Biochemist: The target is a DUF4258 domain-containing protein from the DPANN group of archaea, possibly just one domain of it. The binder is a nanobody, numbered sequentially rather than by an antibody scheme.

Target: MDVSEALSIIKRGLKKEIVESKHFLDQCRDRNLEPASVREVLINNDLLGILEQDTDLYKILFFYEQRKDLNIILKILPDKRLRLVTLFPCYSERRKR

Starting nanobody: QVQLVESGGGLVQAGGSLRLSCAASGNISSIIQMGWYRQTPGSQRELVATINLRSSGYAGNTNYVDSVKGRFTISGDNAKNTVYLQMSSLKPEDTAVYYCNLWQVDRRTFEVEFYWGQGTQVTVSS

Predicted structure:
């Protein structure tokens, strides 16, 4: 699946019922992030990057707050719903400002 | 099951260098990150360096604890599922057991899995 098609499916899937894994929820809790707030950011903003990690498994880089970029790993399910697998900070060099 | 095989630890004089290696084998799936942690007796395991494997399209994806910046370099060989820690300008406070870490997403279950190596001792004498 090409990246453009995947992005379209992901954006639509974020507006449907989502499967949230335990690990994703634990990462949100440990970082004082509300899962609903993460979803709203993903829906309403352009993504900084998208990378296919494996078949139907995507790593998405997105801006959450000033000086904080986050990665989310998600799976596109056969029915086109999304499973949110995990979330973690971007440790790479900040985008040059 | 993933196995992590660490090598390269040992005894070295202050100011010296060591290169640690960690190779992942077994049921490799979607590796997200590998890294190095260290621990001294009576302390919690401390992050040293991590690298996000298979992050093509992102600017460099390494992270270091402040105390090793400029002295340690993490690198990876994606084809071999191996990471390295080049340690230079070693100090006595770098003495610790160094553990390799890997986390991945199982491509069948889509659950996160964490694996640790058994550790390799690094001892820096003054």
């Amino acid at each position: 699946m090409d990246v453009s098609e995947a992005l379209s499916i992901i954006k639509r899937g974020l507006k449907k019922e989502i499967v949230e894994s335990k690990h994703f929820l634990d990462q949100c809790r440990d970082r004082n992030l509300e899962p609903a707030s993460v979803r709203e950011v993903l829906i309403n903003n352009d993504l900084l990057g998208i990378l296919e990690q494996d078949t139907d498994l995507y790593k998405i880089l997105f801006f959450y707050e000033q000086r904080k970029d986050l990665n989310i790993i998600l799976k596109i399910l056969p029915d086109k719903r999304l499973r949110l697998v995990t979330l973690f900070p971007c440790y790479s060099e900040r985008r040059k400002r | 099951q993933v196995q992590l095989v660490e090598s390269g630890g040992g005894l070295v004089q202050a100011g010296g260098s060591l290169r640690l290696s960690c190779a992942a084998s077994g049921n490799i799936s979607s590796i997200i990150q590998m890294g190095w942690y260290r621990q001294t007796p009576g302390s919690q395991r401390e992050l040293v360096a991590t690298i996000n494997l298979r992050s093509s399209g992102y600017a460099g994806n390494t992270n270091y604890v402040d105390s090793v910046k400029g002295r340690f370099t993490i690198s990876g060989d994606n084809a071999k599922n191996t990471v390295y820690l080049q340690m230079s300008s070693l100090k006595p406070e770098d003495t610790a057991v160094y553990y390799c870490n890997l986390w991945q997403v199982d491509r069948r279950t889509f659950e996160v899995e964490f694996y640790w190596g058994q550790g390799t001792q690094v001892t820096v004498s003054s």

What is the site like?

Structural biologist: It is mostly strands, with some helix and loop residues. All structures and outcomes here are computed, and none is confirmed by experiment.

Biochemist: Mutations are always in the nanobody. Does F110->D, in CDR3, loosen its predicted hold?

Structural biologist: No, the modelled hold becomes firmer. The start has no reliable placement, whereas D110 settles against target K75 and R83, forming a salt bridge with K75. An acid plausibly suits this basic patch. This is the best design so far.

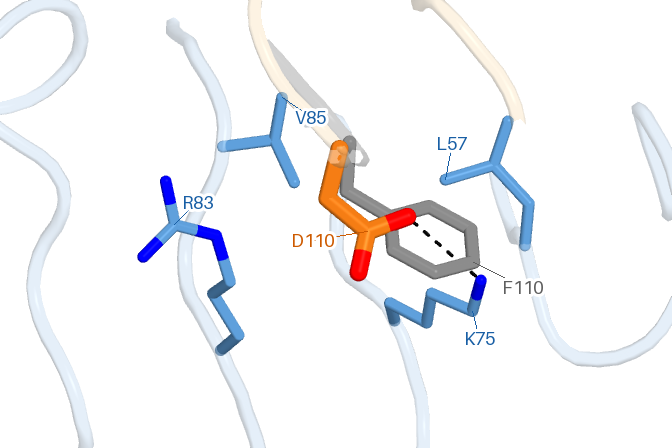
F110->D beside target K75 and R83, with the old side chain gray, the new one orange and target residues blue. Here and below, any dashes link polar atoms that lie close in one sampled model; only those that persist from model to model count as bonds in the text.

Biochemist: Describe the change in predicted affinity from S30->Y, in CDR1.

Structural biologist: It falls. Serine hydrogen-bonds to target D54, but with tyrosine no dependable pose emerges. The ring may be too bulky, and serine stays.

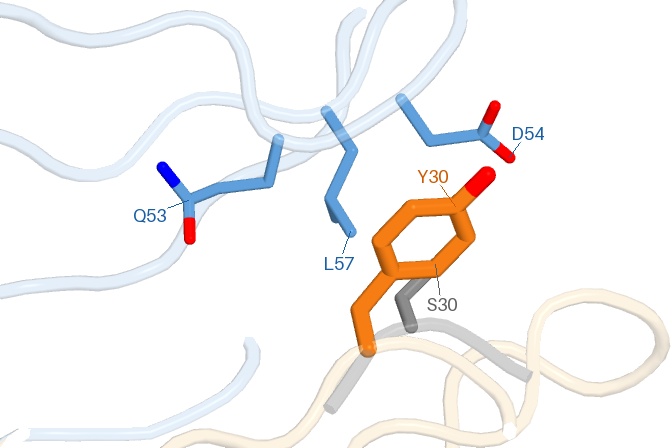
S30->Y near target Q53, D54 and L57.

Biochemist: Is the design with R54->Y in CDR2 and V105->E in CDR3 a stronger predicted binder?

Structural biologist: No, it is predicted to be far weaker, with an uncertain pose. Binder R54 only grazes target L51 and Q53, while V105 rests on target L57 and V85. A charge among those hydrophobic residues could be costly, though neither mutation is tested alone.

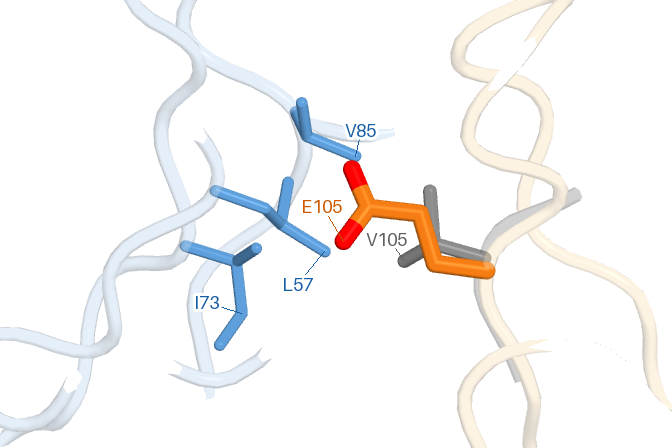
V105->E overlaid on the earlier pose, with target L57, I73 and V85.

Biochemist: Is modelled binding enhanced by I32->S in CDR1 with R54->K?

Structural biologist: No, it is greatly diminished, and the placement becomes unreliable. I32 lies against target Q53, I73 and F88, a largely nonpolar surface that serine would cover poorly. The lysine may contribute too.

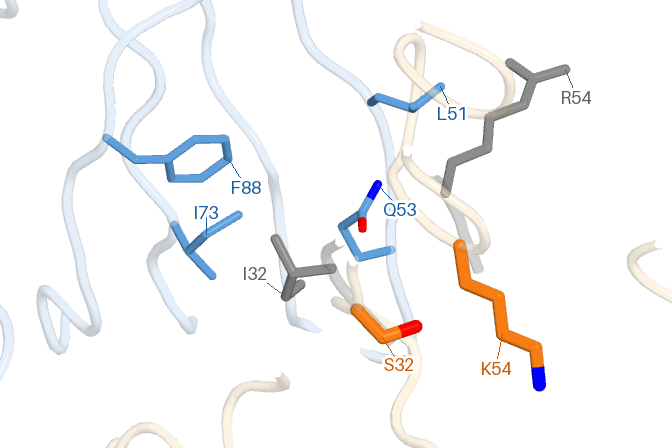
I32->S and R54->K overlaid on the earlier pose, with target L51, Q53, I73 and F88.

Biochemist: Does S30->A reduce the predicted hold?

Structural biologist: No, it is about the same. Alanine still touches target D54 without the hydrogen bond, so that bond seems dispensable. Binder W103 and F114 lose contact with target T86 and H23, respectively. The mutation is not kept.

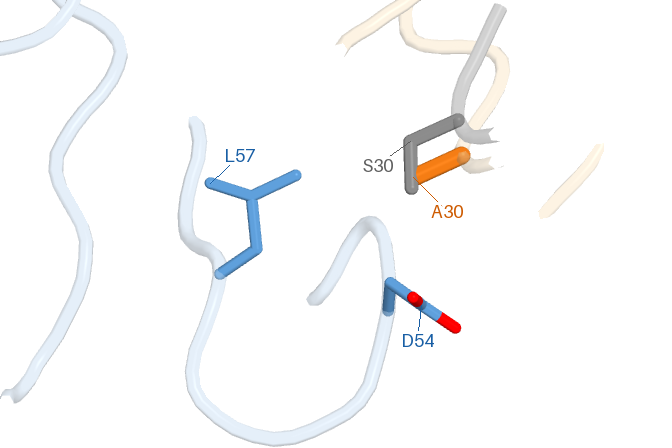
S30->A beside target D54 and L57.

Biochemist: What happens to predicted affinity with W103->S and V105->L, both in CDR3?

Structural biologist: It falls sharply, and no clear pose remains. W103 covers target T86 and F88, and V105 meets target L57 and V85. Serine removes nonpolar surface and leucine may crowd its neighbours, but their effects cannot be separated.

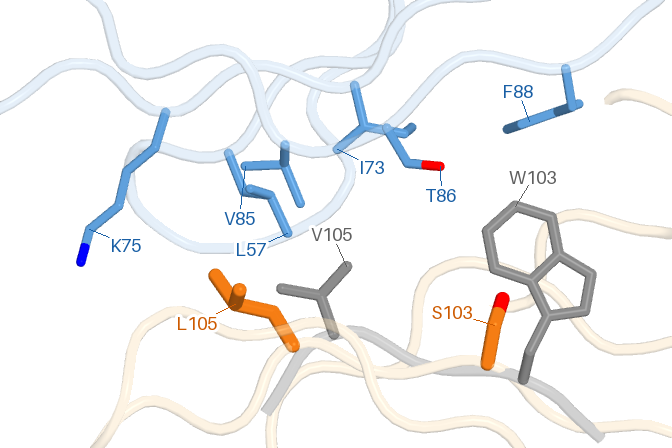
W103->S and V105->L with target L57, V85, T86 and F88.

Biochemist: Do L53->W in CDR2 and E111->Y in CDR3 make a stronger predicted binder?

Structural biologist: No, a weaker one, which the model cannot place with confidence. L53 has no consistent target contact, but E111 forms a salt bridge with target R83. Losing that charge pair is one possible cause, and the bulky tryptophan is another.

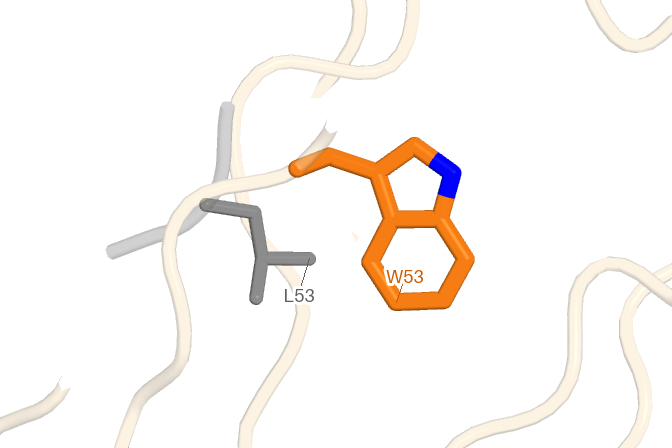
L53->W, with no target residue close enough to draw.

Biochemist: Is computed binding enhanced by T50->I and L53->I, both in CDR2?

Structural biologist: No, it is essentially unaltered. Neither original residue steadily touches the target. I50 now reaches target Y91, and binder K69 pairs with target E93. However, binder F114 leaves target H23, and target R83 trades its salt bridge from E111 to D110. Gains and losses may cancel, and the design with only F110->D remains the best so far.

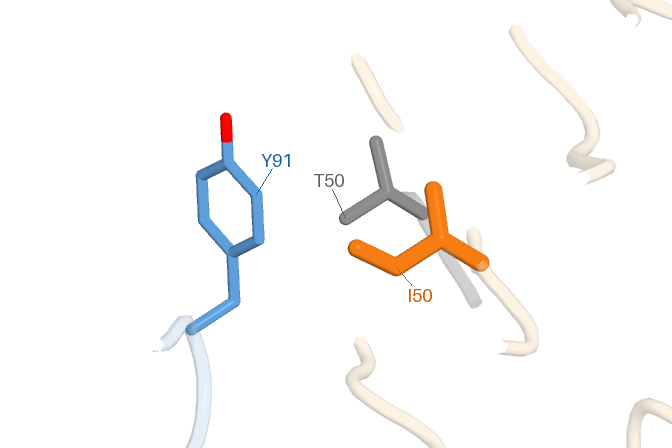
T50->I beside target Y91.

Biochemist: Does S56->I, in CDR2, weaken the modelled hold?

Structural biologist: No, it becomes firmer. Serine makes no lasting contact, whereas isoleucine nestles against target G49, I50, L51 and L61, apparently a good hydrophobic match. The pose also moves: binder R107 hydrogen-bonds to the backbone of target T55, and S30 switches from target D54 to Q53. This becomes the best design so far.

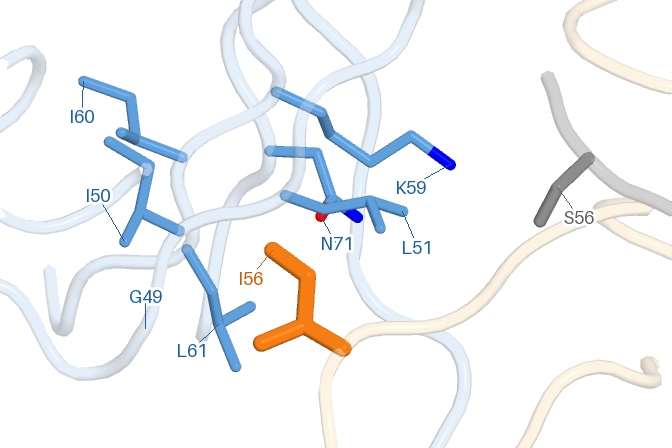
S56->I near target G49, I50, L51 and L61, with the old binder overlaid on the new pose.

Biochemist: How does predicted affinity respond to S30->H?

Structural biologist: It drops steeply. Serine's hydrogen bond to target Q53 gives way to an unresolved pose, perhaps because the ring needs too much room.

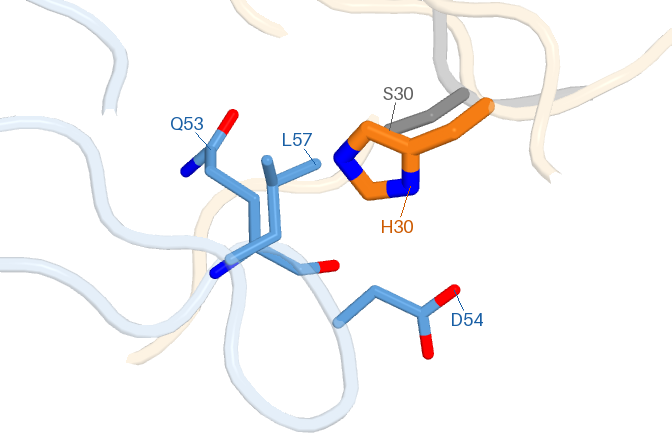
S30->H near target Q53, D54 and L57.

Biochemist: Is the S30->D design predicted to bind more strongly?

Structural biologist: No, far more weakly in the model, with no trustworthy placement. Aspartate is larger than the serine that bonds to target Q53, and nearby target D54 may also repel it.

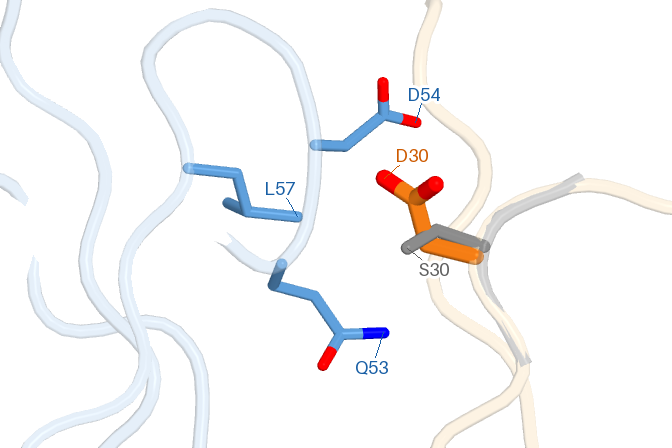
S30->D overlaid on the earlier pose, with target Q53, D54 and L57.

Biochemist: Is predicted binding enhanced by Y58->F in CDR2 with D110->Y?

Structural biologist: No, it is diminished. F58 gains contact with target G49, and Y110 leans on target K75, L77 and R83, but the salt bridge to K75 disappears and the pose moves. That fits a preference for an acid at 110, although the paired mutation prevents a firm conclusion.

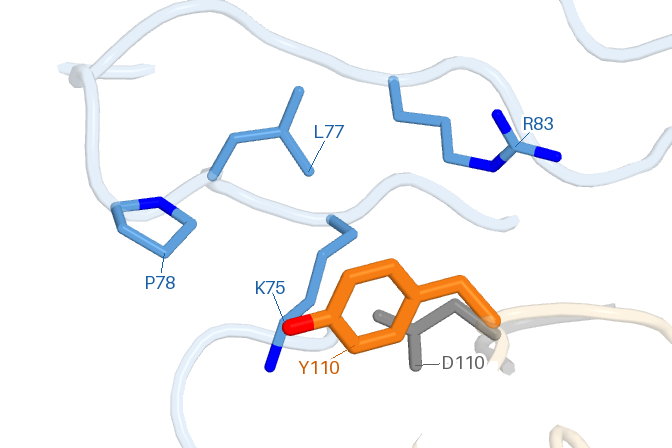
D110->Y among target K75, L77, P78 and R83.

Biochemist: Do Q33->D in CDR1 and S55->G in CDR2 reduce the computed hold?

Structural biologist: No, it tightens. Q33 only brushes target Y91, while D33 forms a salt bridge with target K59. Position 55 skims target L51 either way. The nanobody repositions, bringing framework L47 onto target Y91 and S30 back to target D54. The charge pair may help, but so may glycine's flexibility. Both mutations join the best design so far.

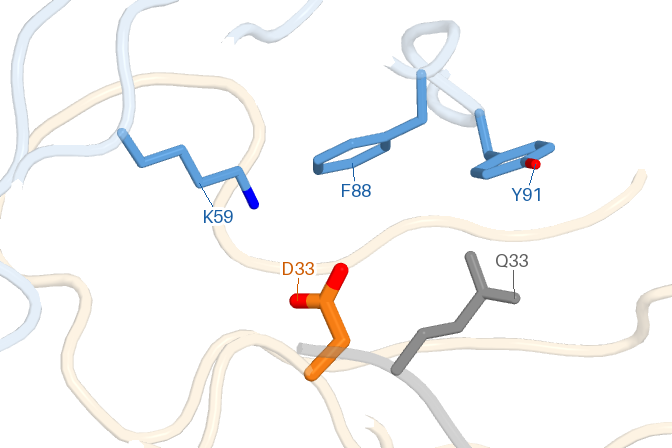
Q33->D with target K59, F88 and Y91.

Biochemist: Describe the change in predicted affinity from S30->Y on this background.

Structural biologist: It falls a long way. Serine's hydrogen bond to target D54 is lost along with any convincing pose, again suggesting limited room.

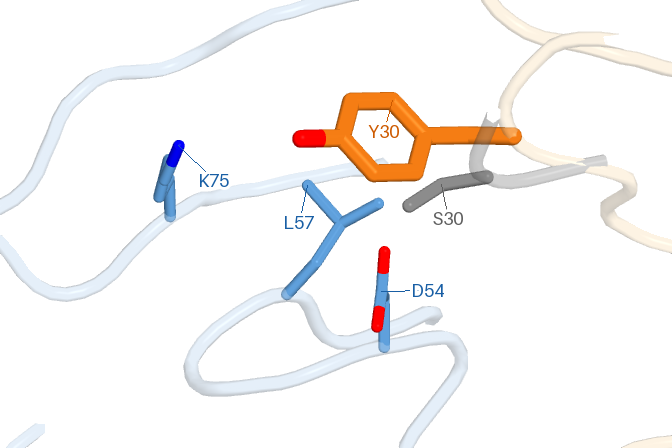
S30->Y near target D54, L57 and K75.

Biochemist: Is the design with A59->L, in CDR2, a stronger predicted binder?

Structural biologist: No, it is weaker in the prediction. Alanine has no stable contact, and leucine reaches target G49, L51 and L61. Those added contacts do not explain the decline. Alanine stays.

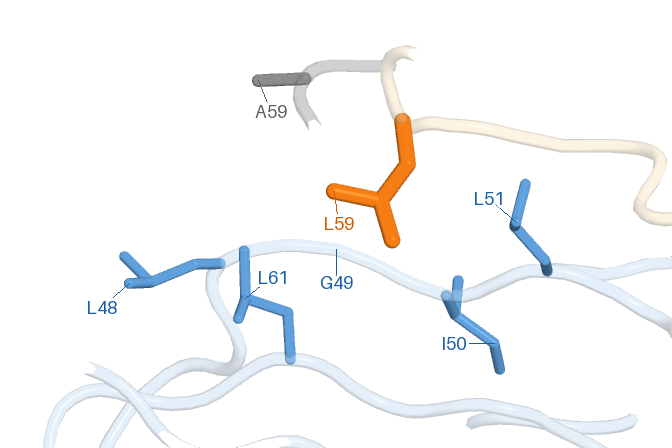
A59->L near target G49, L51 and L61.

Biochemist: Is modelled binding enhanced by S30->L?

Structural biologist: No, it is much diminished. Leucine touches target D54 but cannot hydrogen-bond as serine does. Binder I32, V105 and R107 also lose contacts with target I73, L57 and T55, respectively. Since alanine is tolerated earlier, bulk is the likelier problem.

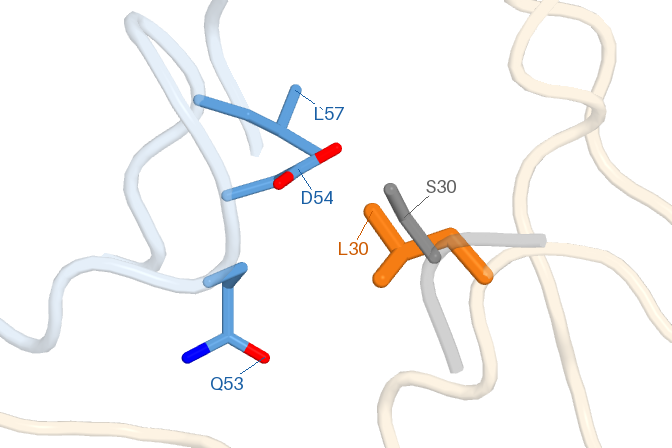
S30->L beside target Q53, D54 and L57.

Biochemist: Do W103->N and F114->Y, both in CDR3, lessen the predicted hold?

Structural biologist: No, it grows firmer. Tryptophan lies on target I73, T86 and F88, whereas asparagine hardly reaches F88. Y114 keeps phenylalanine's contact with target H23 and adds a hydrogen bond to target T86. The smaller residue may make room for that hydroxyl, but neither mutation is isolated. Both are kept.

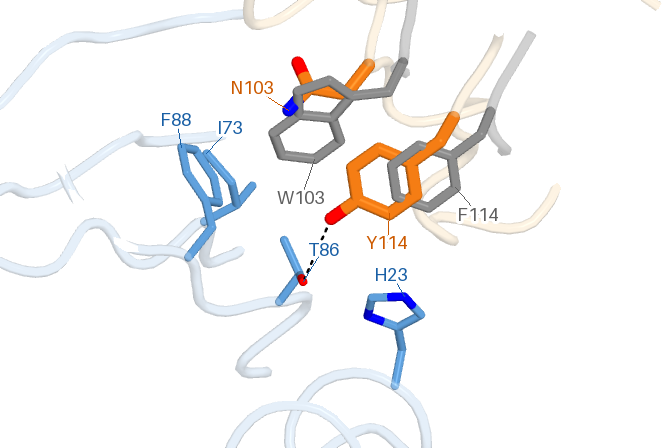
W103->N and F114->Y with target H23, I73, T86 and F88.

Biochemist: Which design is best overall?

Structural biologist: That last one, carrying Q33->D, S55->G, S56->I, W103->N, F110->D and F114->Y. Its predicted binding is far better than the start's, with a confidently modelled interface.

Final nanobody: QVQLVESGGGLVQAGGSLRLSCAASGNISSIIDMGWYRQTPGSQRELVATINLRGIGYAGNTNYVDSVKGRFTISGDNAKNTVYLQMSSLKPEDTAVYYCNLNQVDRRTDEVEYYWGQGTQVTVSS

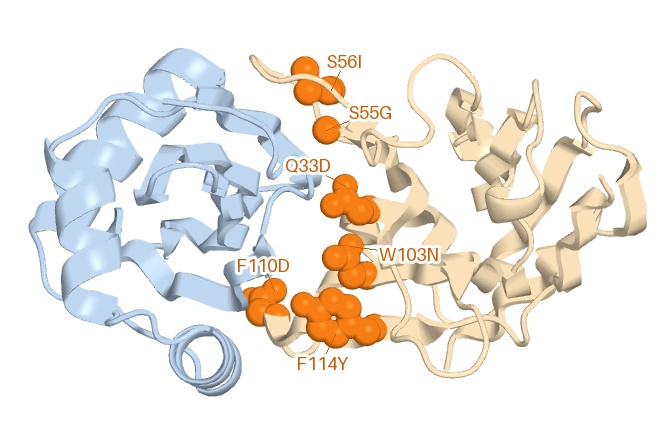
The final complex, with the target pale blue, the binder pale orange and side chains that differ from the start as orange spheres.

Biochemist: What does this target want from a binder?

Structural biologist: The predictions favor acids facing its basic residues: binder D110 at target K75, D33 at K59, E111 at R83 and framework D66 at R94. Of these, only D110 is supported by a single mutation. Binder R107 supplies the opposite charge to target D54.

They also favor moderate hydrophobic side chains, with binder I32 on target I73, V105 on L57 and L47 on Y91, plus a tyrosine at 114 that meets target H23 and hydrogen-bonds to T86. Isoleucine is preferred over serine at 56, though in the final model its contact is a backbone hydrogen bond to target E52. Binder Y58 bonds similarly to target I50, aligning CDR2 with that strand.

Position 30 should stay small, as serine or alanine. The predictions disfavor larger residues there and leucine at 59. More tentatively, since the evidence comes from paired mutations, avoid removing the acids at 110 and 111 or making 32 and 105 polar.